# An antibody on the helical surface of a receiver domain

Let's begin with the surface that our binder covered. It belonged to a response regulator receiver domain-containing protein from Algoriphagus, and it was mostly helical, with acidic side chains and lysines set among leucines and phenylalanines.

The target sequence: MNKIFLIDDDEDDQLFFKDALELINPLLQCDTAGNGKIALEKLKNNDSLPDLIFLDLNMPVMNGFEFLTEIKNKNHFNKIPIGIFTTSNIIDDIERTKNLGAKFFFTKPSDFKVLCIKLRNLLKEDFTNEDFISIK

The starting binder, an antibody Fv: VH: QVQLQQSGPELEKPGASVKISCKASGYKFTNYAINWVKQSHGKSLEWIGLIISDDGETSYNQKFRGKATLTVDKSSSTAYMDLLSLTSEDSAVYFCARSSPTALRIYYWGSGTPVTVSS VL: DIELTQSPAIMSASPGEKVTMTCSASSSVKYIHWYQQKSGTSPKRWIYDTSNLFSGVPGRFSGSGSGNSYSLTISSVEAEDDATYYCQQKSGDRVTFGSGTKVEIK

A model of the two together, with the target as the first chain:
Amino acid sequence: MNKIFLIDDDEDDQLFFKDALELINPLLQCDTAGNGKIALEKLKNNDSLPDLIFLDLNMPVMNGFEFLTEIKNKNHFNKIPIGIFTTSNIIDDIERTKNLGAKFFFTKPSDFKVLCIKLRNLLKEDFTNEDFISIK
Amino acid sequence: QVQLQQSGPELEKPGASVKISCKASGYKFTNYAINWVKQSHGKSLEWIGLIISDDGETSYNQKFRGKATLTVDKSSSTAYMDLLSLTSEDSAVYFCARSSPTALRIYYWGSGTPVTVSS
Amino acid sequence: DIELTQSPAIMSASPGEKVTMTCSASSSVKYIHWYQQKSGTSPKRWIYDTSNLFSGVPGRFSGSGSGNSYSLTISSVEAEDDATYYCQQKSGDRVTFGSGTKVEIK
């Protein structure tokens, strides 16, 4: 696990997440995109692919559900494990993203220490062949 | 909207002490740290230290140890800095600024508090 | 302690000109962050992690560099860019700022 890609339109949430990753493992690279359209452009134009995508649901231009649908049809990108990282904890959102191929659903903690603990544990998982994980 | 509202200008005599406040709003206060920065004569910025809002843990620039004391009041979402034994060298604008507990990225700045120490 | 030296200290530019300012670190750092400060105001977040623009920062701004040599470039300056720009780093538990580059638009 070397490169993480966070797709989230909230700049404070992006920085909060990057700070948590730095504390967990300062060798991890974290790239960001503010919506699904920018994220697709970065994936097309980058010479290295991320090992894991964290995807927010509520974004302008292309939301997380639209991104999940679009990425399924992109042969070089549809093998990248994608998990949801969002404020929602609604069962319909969890089921919908699971059916669209998400590997986990991680509801954003409001506490920085909780984020670091849960994120550290999540990053130990193998997403290449495992079942869906829901993190409250 | 994230806001860091600082107390107003201070005019003090040498040897006095002053307490500056920084009231936070628009975010969960306990998730972040408050940094304090000194700006002398509208020029250089000097980091004084930080306080983690959740547990009150502090980290200081050694230059300001014994000069500055940082505290927080979680119930009012307010950070404080006490400046002790004031001299003319302490005349500056003092900013509070929010970061995560790591202080890697300092990105929301307070309104600033001018402190003038006159002989 | 890592010192950040900014150059030039002051520069003048006319609208439409390209300007570049530098931030040199006394030893290697991972990232440089940039702040814009207009006279009588607080610093504003501008660029983080060397090259990422904060939301609301005009696209004419860019940051680059690595190791101990970093720069901020304005591709085509505008009157509203009249300000002082500060670089900043954190290594260990020490945060340091550069001396600032004042950009005057004429």
């Amino acid at each position: 696990m070397n490169k993480i890609f966070l797709i989230d339109d909230d700049e404070d949430d992006q920085l909060f997440f990057k700070d948590a990753l730095e504390l967990i493992n300062p060798l991890l690279q974290c790239d960001t995109a503010g919506n699904g359209k920018i994220a697709l452009e970065k994936l097309k134009n980058n010479d290295s692919l991320p090992d894991l995508i964290f995807l927010d649901l509520n974004m302008p231009v292309m939301n997380g559900f639209e991104f999940l649908t679009e990425i399924k049809n992109k042969n070089h990108f549809n093998k990248i494990p994608i998990g949801i990282f969002t404020t929602s904890n609604i069962i319909d959102d969890i089921e919908r993203t699971k059916n669209l191929g998400a590997k986990f659903f991680f509801t954003k903690p409001s506490d920085f220490k909780v984020l670091c603990i849960k994120l550290r544990n999540l990053l130990k998982e193998d997403f290449t062949n495992e079942d869906f994980i829901s993190i409250k | 909207q994230v806001q860091l509202q600082q107390s107003g200008p201070e005019l003090e005599k040498p040897g006095a002490s002053v307490k500056i406040s920084c009231k936070a709003s628009g975010y969960k206060f306990t998730n972040y740290a408050i940094n304090w920065v000194k700006q002398s004569h509208g020029k250089s910025l000097e980091w004084i230290g930080l306080i983690i809002s959740d547990d009150g843990e502090t980290s200081y620039n050694q230059k300001f140890r014994g000069k500055a004391t940082l505290t927080v009041d979680k119930s009012s979402s307010t950070a404080y800095m006490d400046l002790l034994s004031l001299t003319s060298e302490d005349s500056a604008v003092y900013f509070c600024a929010r970061s995560s507990p790591t202080a890697l990225r300092i990105y929301y700045w307070g309104s600033g508090t001018p402190v003038t120490v006159s002989s | 302690d890592i010192e950040l030296t900014q150059s030039p200290a002051i520069m003048s530019a006319s609208p439409g000109e390209k300007v570049t300012m530098t931030c040199s670190a006394s030893s290697s750092v991972k990232y440089i962050h940039w702040y814009q400060q207009k006279s009588g105001t607080s610093p504003k977040r501008w660029i983080y992690d060397t090259s990422n623009l904060f939301s609301g920062v005009p696209g004419r701004f860019s940051g680059s560099g690595s190791g101990n040599s970093y720069s901020l470039t304005i591709s085509s300056v505008e009157a509203e860019d009249d300000a002082t720009y500060y670089c900043q780093q954190k290594s260990g538990d020490r945060v340091t700022f550069g001396s600032g580059t004042k950009v005057e638009i004429k």

All structures here were generated by a model, and the effects on binding were predicted from them, never measured. Binder residues carry H: for the heavy chain or L: for the light, target residues have no prefix, and numbering runs sequentially along each chain. A script chose the edits, making each variant from the best design so far.

## 1. H:K28N

In the H:K28N variant, the binder's predicted hold on the target was about the same. This CDR-H1 lysine had only grazed S110 and D111, and asparagine made no steady contact. Elsewhere, H:R105 gained a salt bridge to E22, while H:T102 stopped packing against D19. The lysine stayed.

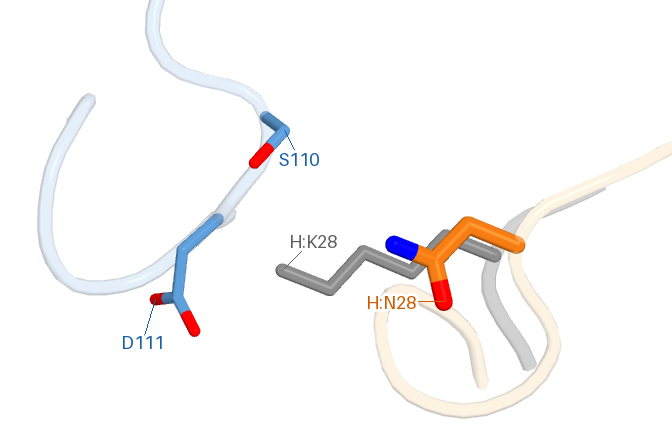
Here is H:K28N near S110 and D111, with the old side chain gray, the new one orange and target residues blue. Each close-up shows one of several predicted models, with close polar atoms joined by dashes; the text follows the consensus of the predictions, so the two can differ.

## 2. L:S55T

The L:S55T variant was predicted to bind about as strongly. In CDR-L2, the serine hydrogen-bonded to E11 through its backbone. Threonine kept that bond and added one from its side chain, apparently worth little, perhaps because water competes well for such partners. The edit was dropped.

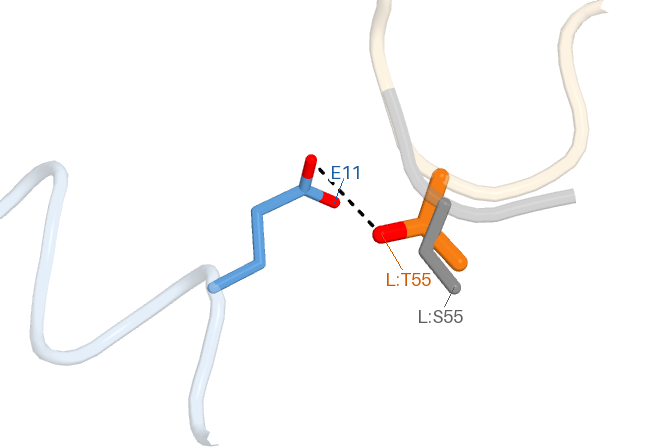
We see L:S55T beside the target's E11.

## 3. H:S100K

H:S100K gave a far worse predicted binder. This CDR-H3 serine had rested against D19 and hydrogen-bonded to it. You might expect lysine to suit an aspartate, but the variant could not be placed reliably on the target, so we had no new contacts to read. Possibly the long side chain did not fit. Serine was kept.

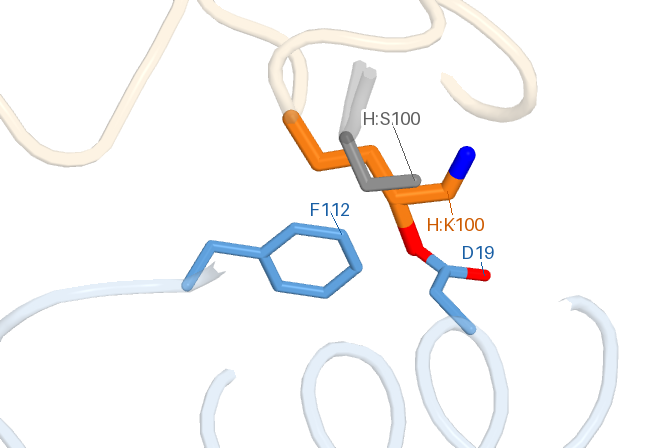
This view shows H:S100K with the target's D19 and F112.

## 4. L:Y31L

For L:Y31L, the computed strength of binding stayed roughly level. The CDR-L1 tyrosine had only brushed E22, and leucine found no lasting partner. H:R105 also lost its packing against K18, at no evident cost. The starting design remained our reference.

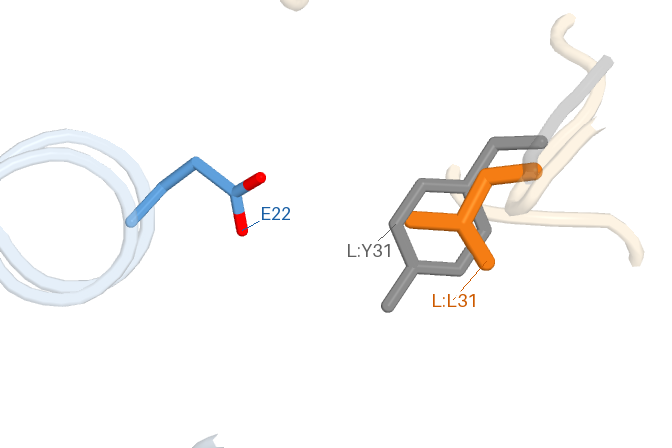
Here L:Y31L appears with the target's E22.

## 5. H:P101R

H:P101R made the binder bind better in the prediction. In CDR-H3, proline had lain against F112, and arginine reached both F112 and K113, although that brought positive charges close together. H:K28 gained a salt bridge to D111, and H:N31 gained packing against F112. Meanwhile, the H:R98 bridge to D12 disappeared, and D19 lost its hydrogen bond from H:S100 and its packing with H:T102.

The broader contact around F112 may have outweighed those costs, or removing proline may have freed the loop. This became the best design so far.

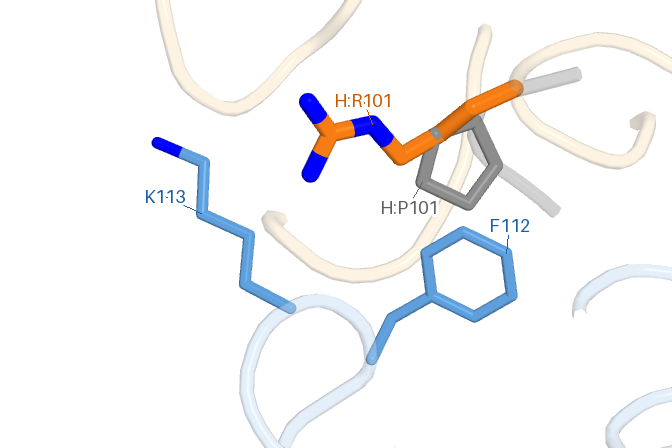
We see H:P101R with the target's F112 and K113.

## 6. H:A33L+H:T102V

In the H:A33L+H:T102V variant, the modelled hold on the target was far stronger. Position H:33, in CDR-H1, had no steady target contact before or after. In CDR-H3, threonine had merely skimmed L23, whereas valine nestled against D19, E22, L23 and F112. The backbones of H:R101, H:V102 and H:A103 now hydrogen-bonded to D19, and H:S100 regained its bond there as H:Y107 lost one.

Valine has a methyl where threonine has a hydroxyl, which plausibly suited L23 and F112 and helped seat the loop. But the edits came together, so we could not credit either alone. Both were carried forward.

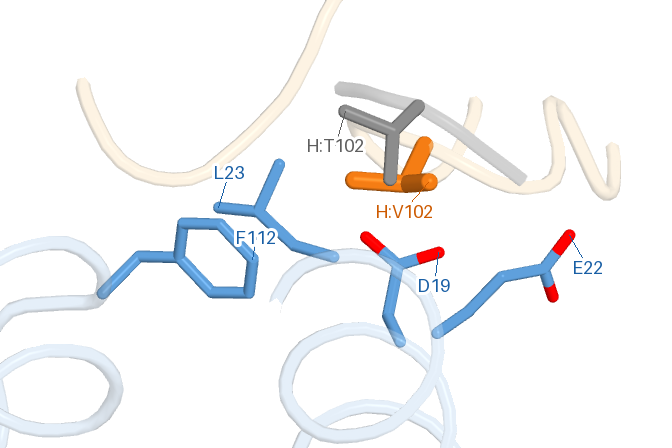
This view shows H:T102V among the target's D19, E22, L23 and F112.

## 7. H:Y107R

The H:Y107R variant was predicted to bind more strongly. This CDR-H3 tyrosine had leaned on L15. Arginine preserved that contact, while also packing against E11 and D12 and forming salt bridges with both. H:R98 recovered its bridge to D12, though H:Y108 lost its hydrogen bond there.

Notice the likely fit: arginine offered a hydrocarbon stem to the leucine and a positive tip to the acids. The edit joined the best design so far.

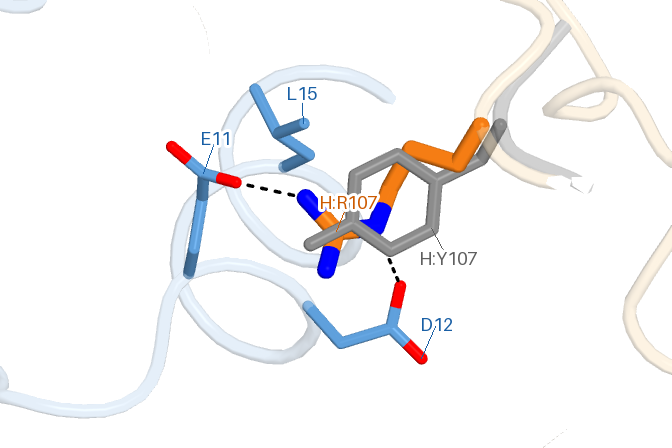
Here is H:Y107R with the target's E11, D12 and L15.

## 8. L:S55T

L:S55T, tried on this new background, was computed to be an essentially neutral change. Threonine again retained serine's backbone bond to E11 and added a side-chain bond. That extra bond still seemed to matter little, and serine stayed.

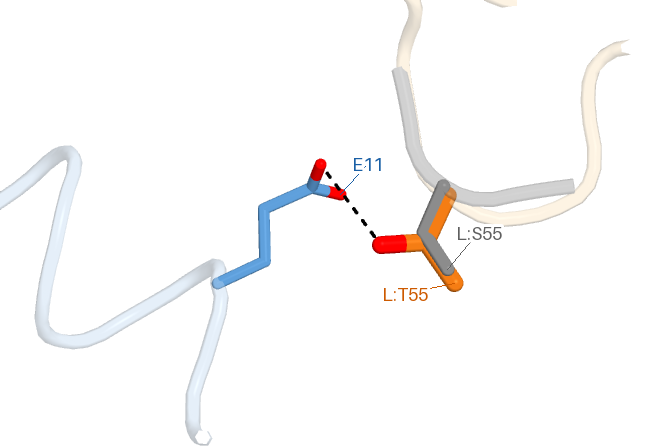
We see L:S55T next to the target's E11.

## 9. L:Y48N

For L:Y48N, the predicted strength of binding shrank sharply. This framework tyrosine had pressed against L15, which the smaller, polar asparagine scarcely reached. H:R105 also lost its packing against L15, and L:Y31 its packing against E22.

L:F54 picked up contact with L15 and L:S55 a hydrogen bond to E11, but these apparently could not replace a broad ring covering the leucine. The tyrosine was retained.

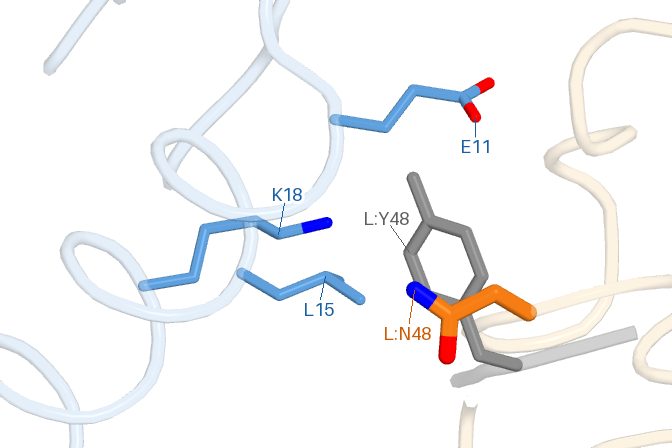
This view shows L:Y48N with the target's E11, L15 and K18.

## 10. H:R105Y

H:R105Y made the binder bind far worse in the model. The CDR-H3 arginine had stretched along L15 and K18 and formed a salt bridge with D19, despite K18's nearby positive charge. With tyrosine, no trustworthy bound arrangement emerged. Losing the bridge or introducing a rigid ring could have been responsible, but we had no contacts to settle it. Arginine stayed.

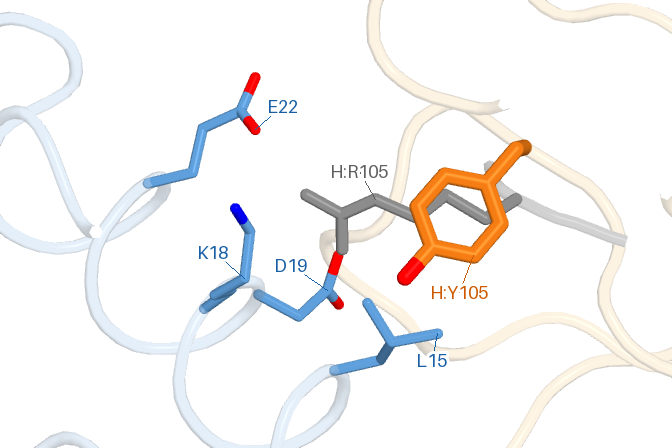
Here the H:R105Y variant is laid onto the earlier design's pose, with the target's L15, K18, D19 and E22.

## 11. L:S55K

In the L:S55K variant, the expected hold on the target was essentially unchanged. Like serine, lysine bonded to E11 through its backbone, and it formed no salt bridge. Simply putting a positive charge near an acid was apparently not enough, and the edit was set aside.

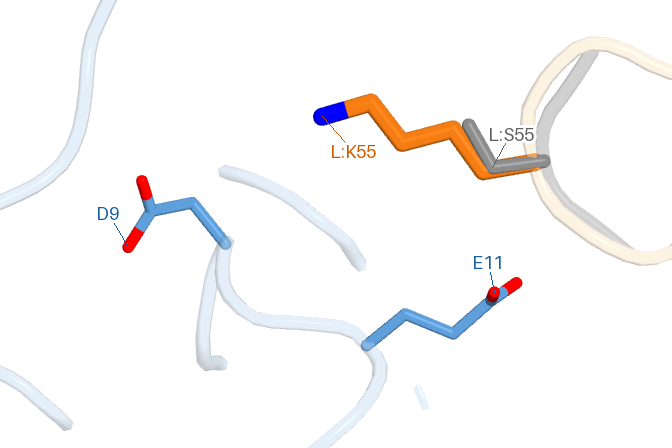
We see L:S55K with the target's D9 and E11.

## 12. H:N31M

The H:N31M variant was predicted to bind less strongly. In CDR-H1, asparagine had touched F16 and F112 while hydrogen-bonding to the backbone of S110 and F112. Methionine packed against F16 and S110 but made neither bond. The salt bridges from H:K28 to D111 and H:D54 to K113 went too, as did H:S100's packing against D19.

The amide had probably positioned this part of the interface in a way that a greasy side chain could not. Asparagine was kept.

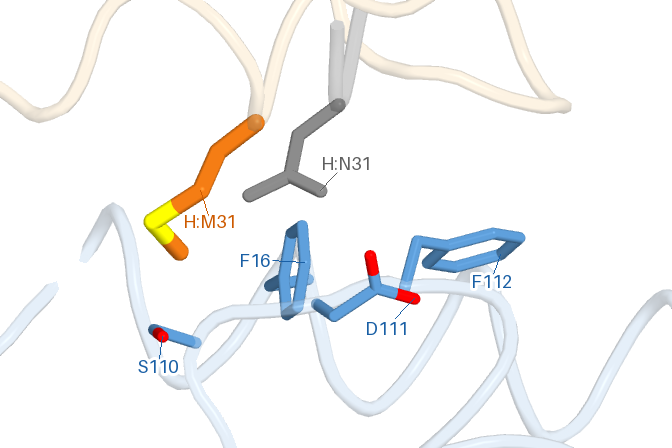
This view shows H:N31M with the target's F16, S110, D111 and F112.

## 13. L:S55Y

L:S55Y came out as a roughly neutral change in predicted binding. Tyrosine kept the backbone bond to E11, packed against that residue, and hydrogen-bonded to Q14 and the backbone of D9. L:F54 also gained contact with E11. These added contacts did not explain the flat result, and serine remained.

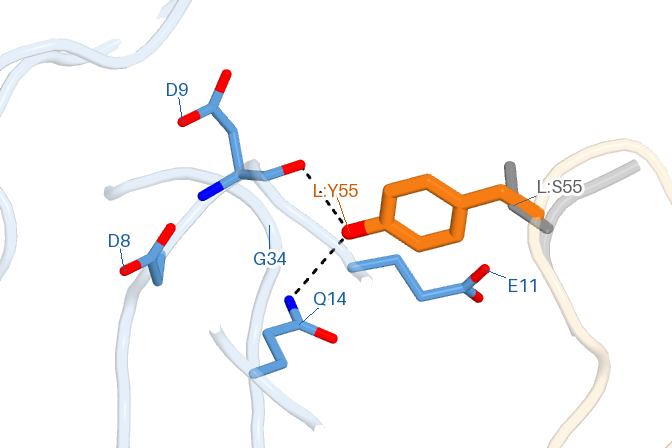
Here is L:S55Y with the target's D8, D9, E11, Q14 and G34.

## 14. H:V102S

For H:V102S, the computed strength of binding fell steeply. Serine kept the backbone bond to D19 and the packing against E22 and L23, and even added hydrogen bonds to D19 and E22. But it gave up valine's packing against D19 and F112. H:A103 lost its backbone bond to D19, and L:K30 its salt bridge to E22.

Together with the earlier threonine, this suggested that nonpolar bulk served this site better than a hydroxyl did. Valine stayed.

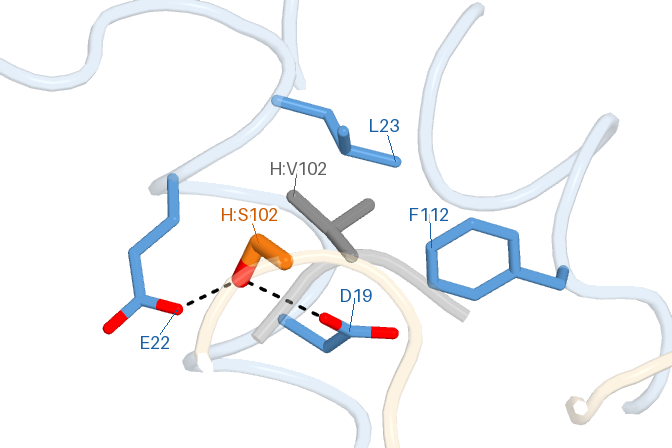
We see H:V102S among the target's D19, E22, L23 and F112.

## 15. L:S55F

L:S55F made no appreciable difference to predicted binding. Phenylalanine kept the backbone bond to E11 and added packing there. L:R45 gained a salt bridge to E11, and L:F54 settled against E11 and L15. Every residue tried at L:55 preserved the backbone bond, which may be why the side chain mattered so little. The edit was not kept.

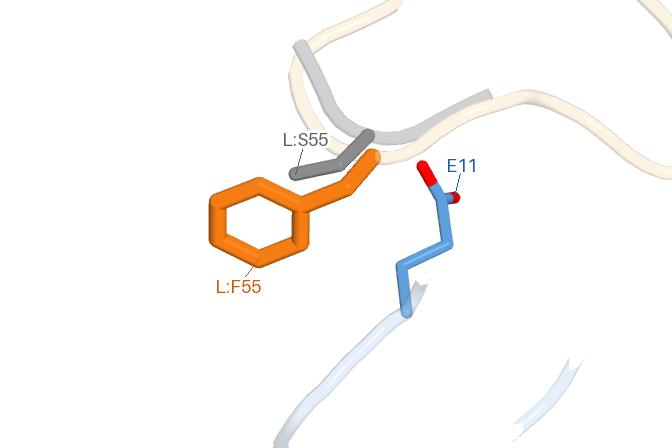
This view shows L:S55F beside the target's E11.

## The resulting design

The best design overall carried H:A33L+H:P101R+H:T102V+H:Y107R. It was predicted to bind far better than the start, with a confidently modelled interface.

Its sequence: VH: QVQLQQSGPELEKPGASVKISCKASGYKFTNYLINWVKQSHGKSLEWIGLIISDDGETSYNQKFRGKATLTVDKSSSTAYMDLLSLTSEDSAVYFCARSSRVALRIRYWGSGTPVTVSS VL: DIELTQSPAIMSASPGEKVTMTCSASSSVKYIHWYQQKSGTSPKRWIYDTSNLFSGVPGRFSGSGSGNSYSLTISSVEAEDDATYYCQQKSGDRVTFGSGTKVEIK

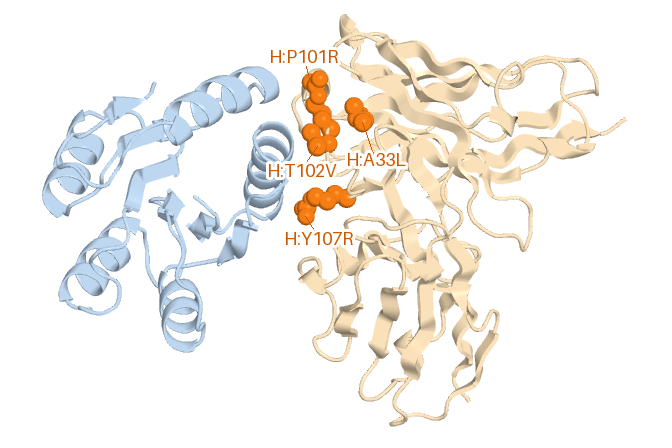
Here is the whole final complex, with the target pale blue, the binder pale orange and the side chains that differ from the start as orange spheres.

## What this target wants

So what should you take away? The predictions favored a CDR-H3 gathered around D19, with small H:S100, backbone hydrogen bonds from H:101 through H:103, and a salt bridge from H:R105. They favored nonpolar valine at H:102 against L23 and F112, arginine at H:101 along F112 and K113, and arginine at H:107 spanning L15, E11 and D12. Beyond that loop, they preferred the ring of L:Y48 on L15 and the amide of H:N31 on the target's backbone. The separate contribution of H:L33 remained unknown.

They argued against lysine at H:100, serine at H:102, tyrosine at H:105, methionine at H:31 and asparagine at L:48. And at L:55, where the backbone already held E11, extra side-chain contacts brought no predicted gain.